Side-chain replacements in a minibinder against a LuxR family regulator

The target was a LuxR family transcriptional regulator from Actinomycetes.

Target sequence: MFGPRPTSILADSYLYSGRNDPGYDAFRDRVERLPNHLRATFDLLIQALPNKTIAKRLGLSEATVRSYISEIFAALGYTNRGELTITAIKAGY

Starting minibinder sequence: SGERRAALKILVERWSGKVDYYVRKKRFAMALYNTSQAASVAADMNDSKGIKALYRKLQAARRREPNEDHRDMLQDILDYIQEKHGKYLQ

Computed backbone of the complex, before any changes:
């Protein structure tokens, strides 16, 4: 008889991977190689903060923040802000 | 199977509740993360009603939000759902 599997076992396949997941080593390596000014922007970007708020916190113009975000996307291989943020969380940032 | 669908339904409910929690706490990156998990599971179930419900409650949260920057962050979450799961919002 195919007994029912506990729902929590099936649920585990969707759980958050955490900071030590080796599947994200390449992503973490790229983040750790970011120049300091881009890394400062990345750290705020992944908090899902608006560009205006990022600019205020870093003492930059919004235009500069947009330019830095474009450079971060190029360096990390992303075009979608939400997807980058989600990946950063999964990688342990 | 019925057991798999029941397990996935529990997951959607869990992450959907965490979306509410993190929106209330103004932790919008965590709200986005839990939105992505809830929506991904609902999409695996082909559950357009569940994705619509998640989207609509985030729209309502944005409408209630008095802080302009926080409304923008909620709009980013709505845009994520539209980009990744827009076919379910028809």

All structures and outcomes here were predicted by a model rather than measured, and real binding may differ.

Candidate 1. Tried E3Q in binder helix 1 with M73W in helix 4; binding to the target dropped relative to the starting design, per model. The pair removed a negative charge and exchanged a flexible side chain for a bulky ring. Neither design could be placed reliably on the target, so no contact explained the loss. The starting design remained the incumbent.

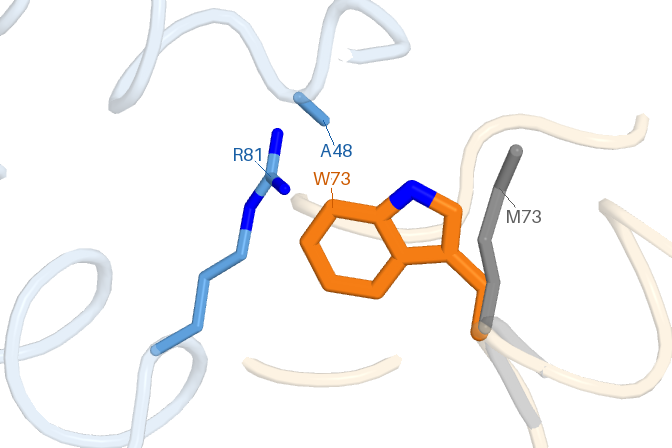
Binder M73W near target A48 and R81, with the old binder laid onto the new pose, the old side chain gray, the new one orange and target residues blue. The close-ups each come from a single predicted structure, whose polar contacts are dashed; the text counts only contacts that most of the models share.

Candidate 2. Carrying E68F in binder helix 4, the modelled complex appeared less stable than the incumbent. An acid gave way to an aromatic ring, but the docking was uncertain before and after, leaving the cause unknown.

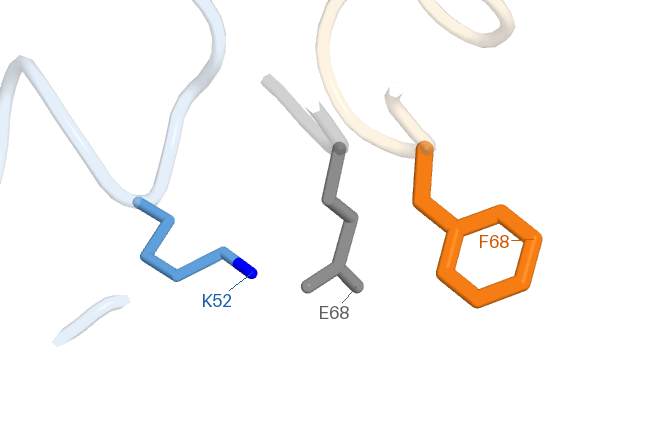
Binder E68F with target K52.

Candidate 3. With A7L in binder helix 1, predicted binding was essentially untouched. Leucine offered more nonpolar surface than alanine, yet the binder still lacked a dependable position on the target. The replacement was not kept.

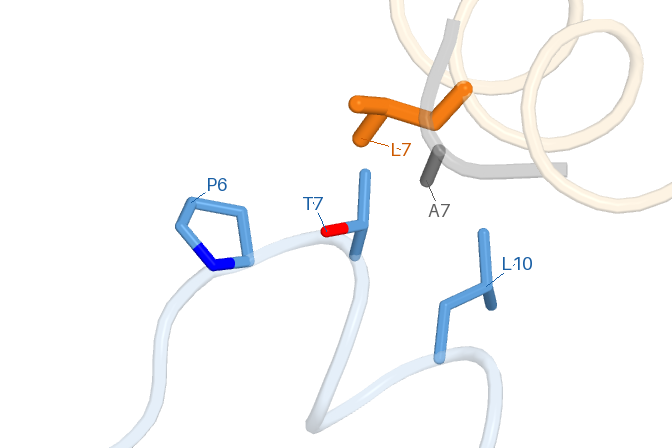
Binder A7L with target P6, T7 and L10.

Candidate 4. The variant combining L32S in binder helix 2 with M73W may well have bound less tightly than the incumbent, by the model's estimate. Its placement was too uncertain to assign contacts. Both candidates containing binder W73 had now lost, but each carried a second replacement, so the tryptophan could not be singled out.

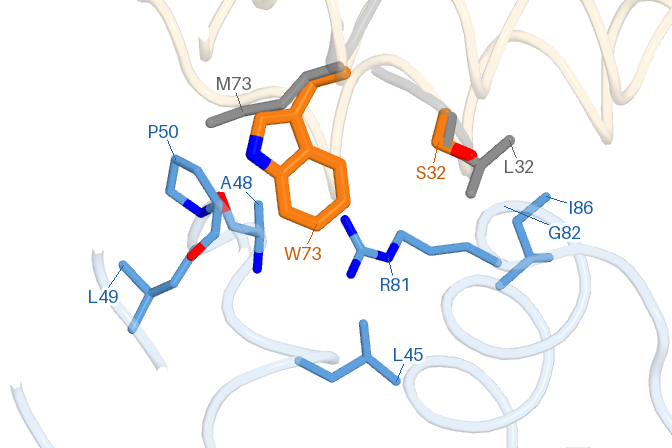
Binder L32S and M73W, overlaid in the new pose, with target residues including A48, L49, P50, G82 and I86.

Candidate 5. Effect on affinity of R4Y in binder helix 1 with E83Q in helix 4: little or none expected. Two charged side chains became neutral, and the binding mode stayed unresolved. Removing the acid at binder position 83 seemed insufficient, at least alongside R4Y, and the incumbent stood.

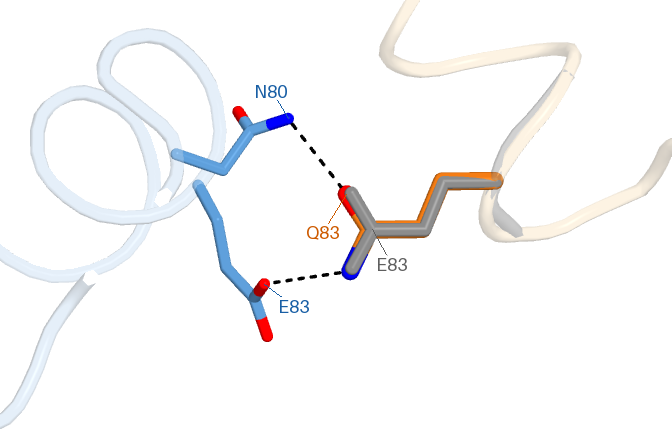
Binder E83Q, overlaid in the new pose, with target N80 and E83.

Candidate 6. Tried D44I in binder helix 2 with E68Q in helix 4; binding fell, per model. One acid became a branched hydrocarbon and the other an amide. Without a trustworthy interface, the loss could be traced to neither replacement.

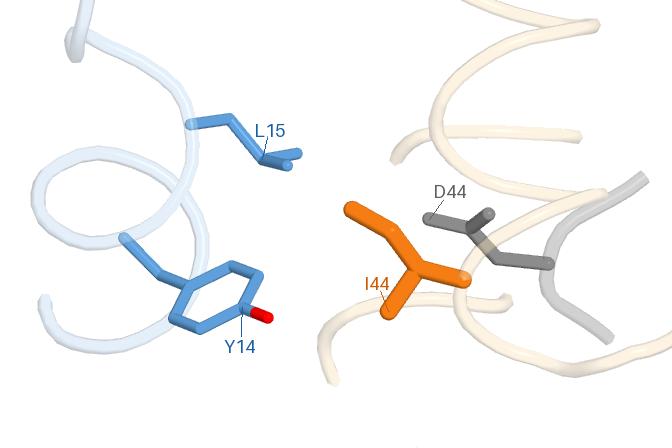
Binder D44I with target Y14 and L15.

Candidate 7. Carrying D44N, the computed complex appeared about as stable as the incumbent. Asparagine preserved the size and polarity of aspartate, so the charge seemed to matter little in this background. The docking remained uncertain, and binder D44 was retained.

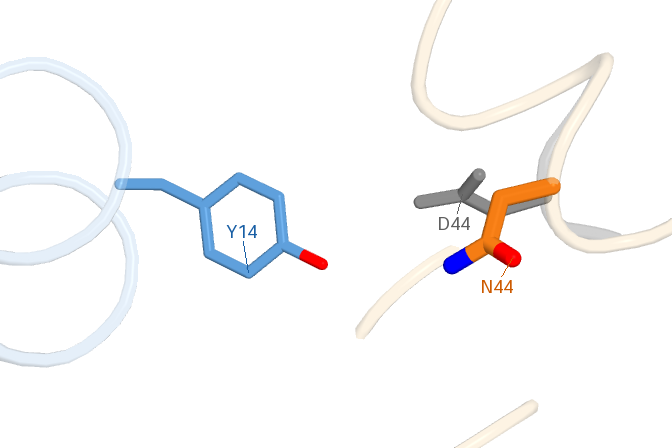
Binder D44N, overlaid in the new pose, with target Y14.

Candidate 8. With E83F in binder helix 4, predicted binding was greatly improved. The previously unplaced binder now docked confidently, its F83 lying against target N80 and E83. A glutamate here might have been repelled by the target's acid, but neutral glutamine had not helped in candidate 5, so the broad packing surface of the ring probably mattered too. This design became the incumbent.

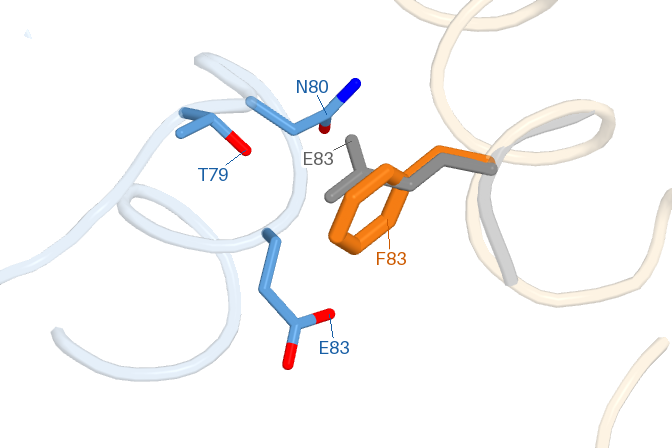
Binder E83F, overlaid in the new pose, with target T79, N80 and E83.

Candidate 9. Taken alone, K84N in binder helix 4 was predicted to make binding far weaker than the incumbent's. Binder K84 had formed a salt bridge with target E83. With the shorter, uncharged asparagine, the model no longer settled on a binding mode, suggesting that the charge pair helped anchor this helix.

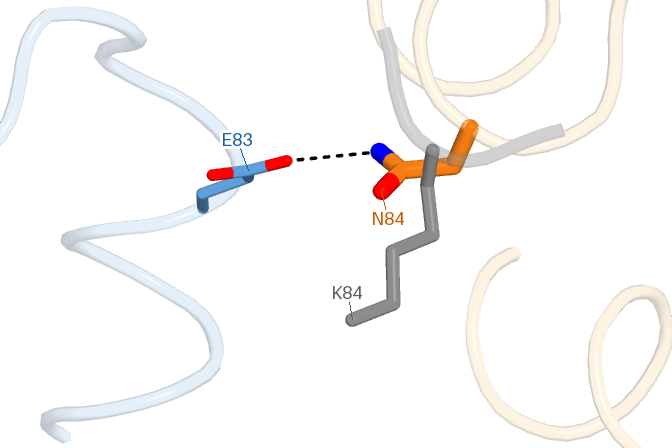
Binder K84N with target E83.

Candidate 10. Expected effect on affinity of F83V: strongly detrimental. Binder F83 had touched target N80 and E83, whereas valine reached only N80. The pose shifted, and although binder K84 gained packing against target E83, binder L8 lost target L10 and binder W15 lost target Y14. The small, branched side chain apparently could not stand in for the ring, with consequences as far away as helix 1.

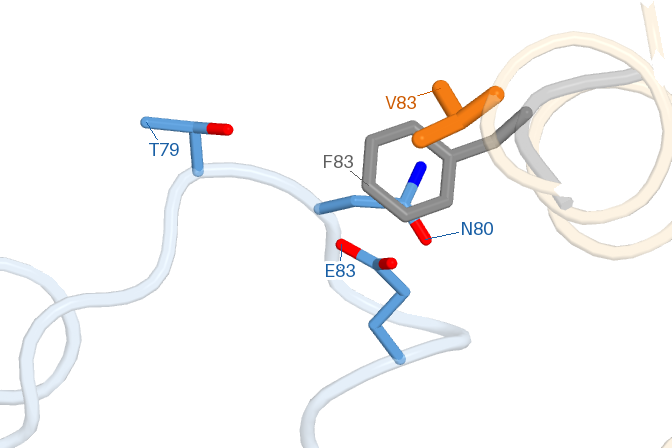
Binder F83V with target T79, N80 and E83.

Candidate 11. Tried I10H in binder helix 1 with K84Y in helix 4; binding dropped sharply, per model. Binder I10 had rested on target T7, and binder K84 had paired with target E83; the variant had no reliable placement. As in candidate 9, losing the positive charge was a plausible cause, although the histidine could have contributed.

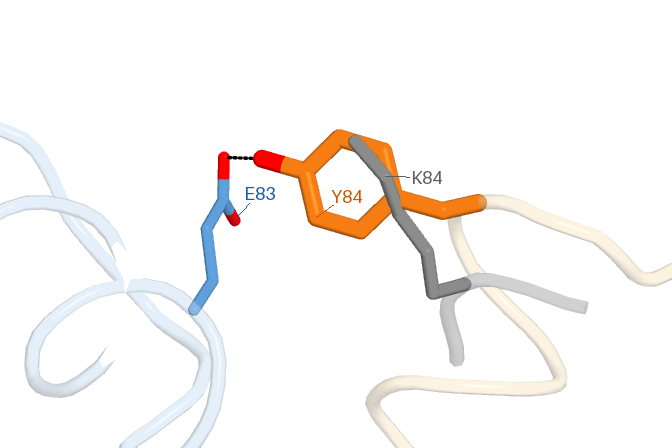
Binder K84Y with target E83.

Candidate 12. Carrying L11V in binder helix 1, the modelled complex appeared less stable than the incumbent. Leucine had sat against target L10 and A11, while valine met A11 and Y14. Binder L8 also lost target L10, and binder W15 and V41 both lost target Y14. The longer reach of leucine probably supported this whole nonpolar cluster.

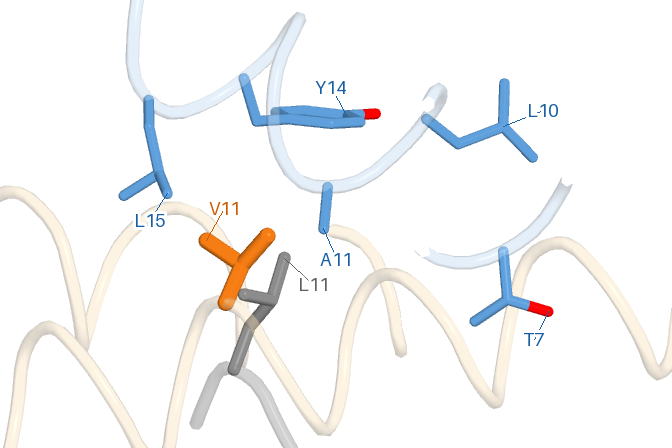
Binder L11V with target T7, L10, A11, Y14 and L15.

Candidate 13. With D76I in binder helix 4, predicted binding was improved. Aspartate had formed a salt bridge with target R81, and isoleucine packed against that residue instead. Arginine has a hydrocarbon stem beneath its charged tip, and covering it may have been worth more than a charge pair competing with water. D76I joined E83F in the incumbent.

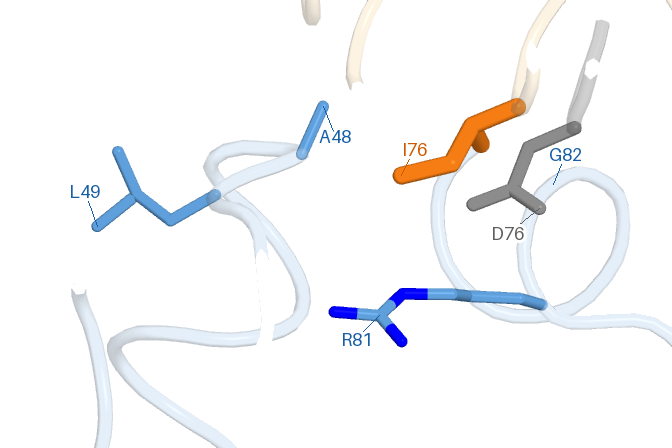
Binder D76I with target A48, L49, R81 and G82.

Candidate 14. The variant combining Q37L in binder helix 2 with Y80W in helix 4 may well have bound more tightly than the incumbent, by the model's estimate. Binder Q37 had only grazed target Y14, L15 and K90, whereas leucine settled against Y14 and L15. Binder W80 kept the tyrosine's contacts with target G82, E83 and I86 and added a hydrogen bond to that E83. Elsewhere, binder A7 took over from I10 against target T7, and binder S40 met target Y14. Closer nonpolar packing, the hydrogen bond or both could have accounted for the gain. Both replacements were carried forward.

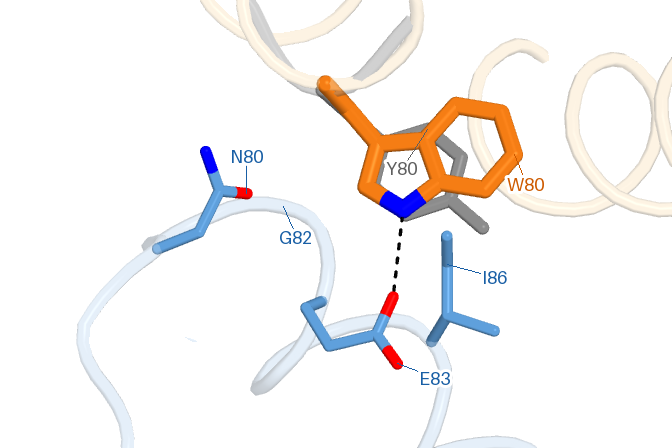
Binder Y80W with target N80, G82, E83 and I86.

Candidate 15. Expected effect on affinity of L32R in binder helix 2: severely detrimental. Leucine had nestled against target G82, T85 and I86, and with arginine the docking became uncertain. This uncharged patch presumably could not accommodate a long side chain whose charge would be costly to bury.

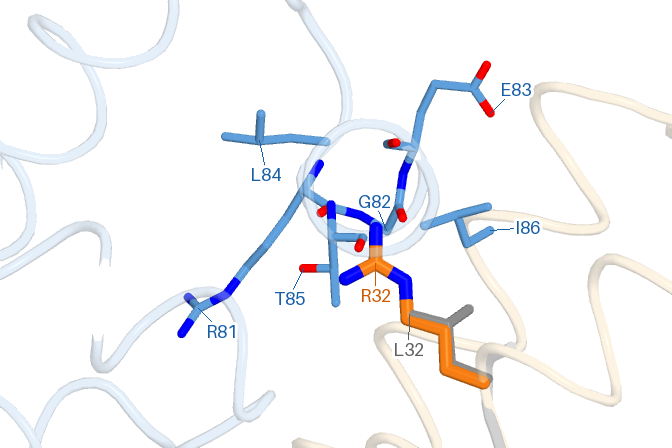
Binder L32R, laid onto the earlier design's pose, with target residues R81 through I86.

Candidate 16. Tried F28I in binder helix 2 with M73L in helix 4; binding held about steady, per model. Binder I28 made fuller contact with target A48, which phenylalanine had merely brushed. Binder L73 kept the methionine's contacts with target A48 and P50 but lost L49. The changes may have offset each other or each mattered little, and neither was kept.

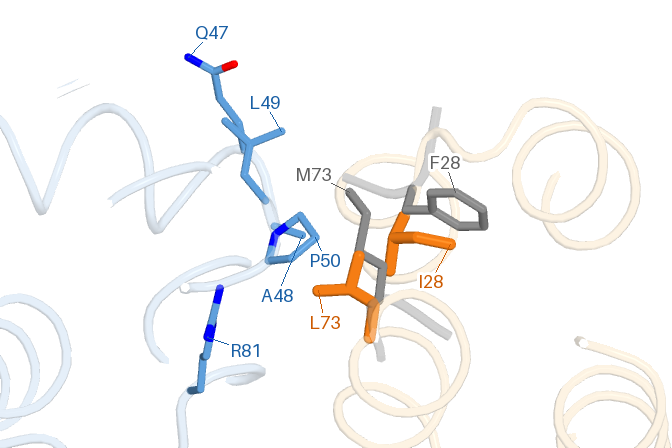
Binder F28I and M73L with target Q47, A48, L49, P50 and R81.

Candidate 17. Carrying Y33W in binder helix 2, the computed complex appeared about as stable as the incumbent. Tyrosine had leaned on target I89 and K90, and tryptophan reached I86 as well. The extra contact brought no evident benefit, perhaps because other binder residues already covered target I86. Binder Y33 stayed.

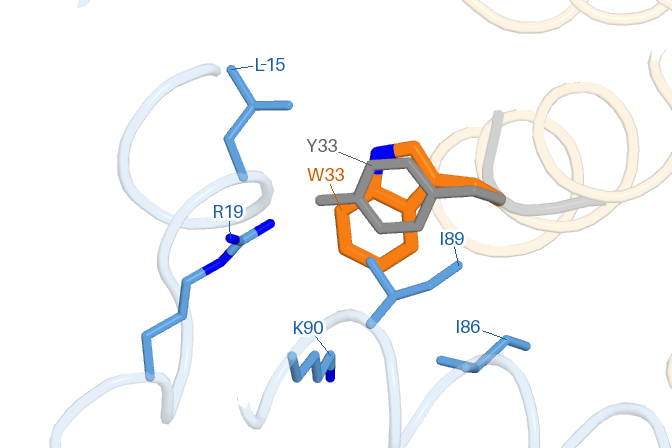
Binder Y33W with target L15, R19, I86, I89 and K90.

The best design overall was candidate 14, carrying Q37L, D76I, Y80W and E83F. It had a confidently modelled interface and was predicted to bind far better than the start.

Final sequence: SGERRAALKILVERWSGKVDYYVRKKRFAMALYNTSLAASVAADMNDSKGIKALYRKLQAARRREPNEDHRDMLQIILDWIQFKHGKYLQ

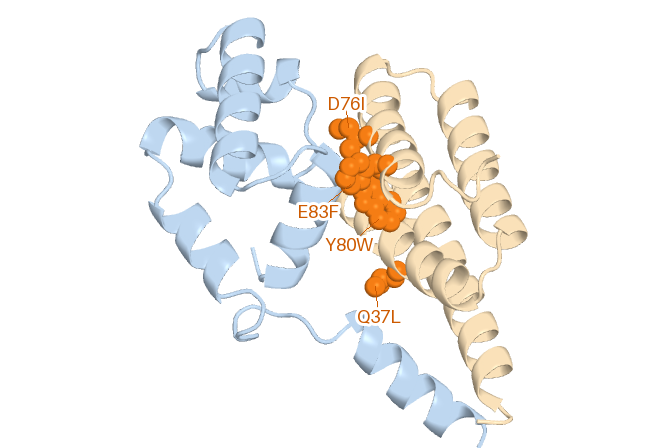
The whole final complex, with the target pale blue, the binder pale orange and the side chains that differ from the start as orange spheres.

The predictions favored a largely nonpolar binding face with one well-placed positive charge. On binder helix 4, they favored an aromatic ring at 83 against target N80 and E83, lysine at 84 to pair with target E83, and isoleucine over aspartate at 76 against target R81. Tryptophan at binder 80, hydrogen-bonded to target E83, and leucine at binder 37, against target Y14 and L15, were favored as a pair. The other helices appeared to need aliphatic packing, supplied by binder L32 on target G82, T85 and I86, and by binder L11 on target T7, L10 and A11. Binder positions 28, 33 and 73 tolerated the hydrophobic exchanges F28I with M73L, and Y33W, without gain.

The predictions argued against shrinking binder F83 or L11 to valine, removing the charge at 84 or introducing arginine at 32. E68F and the combinations containing M73W or D44I were also disfavored, but only in designs too uncertainly placed to show why.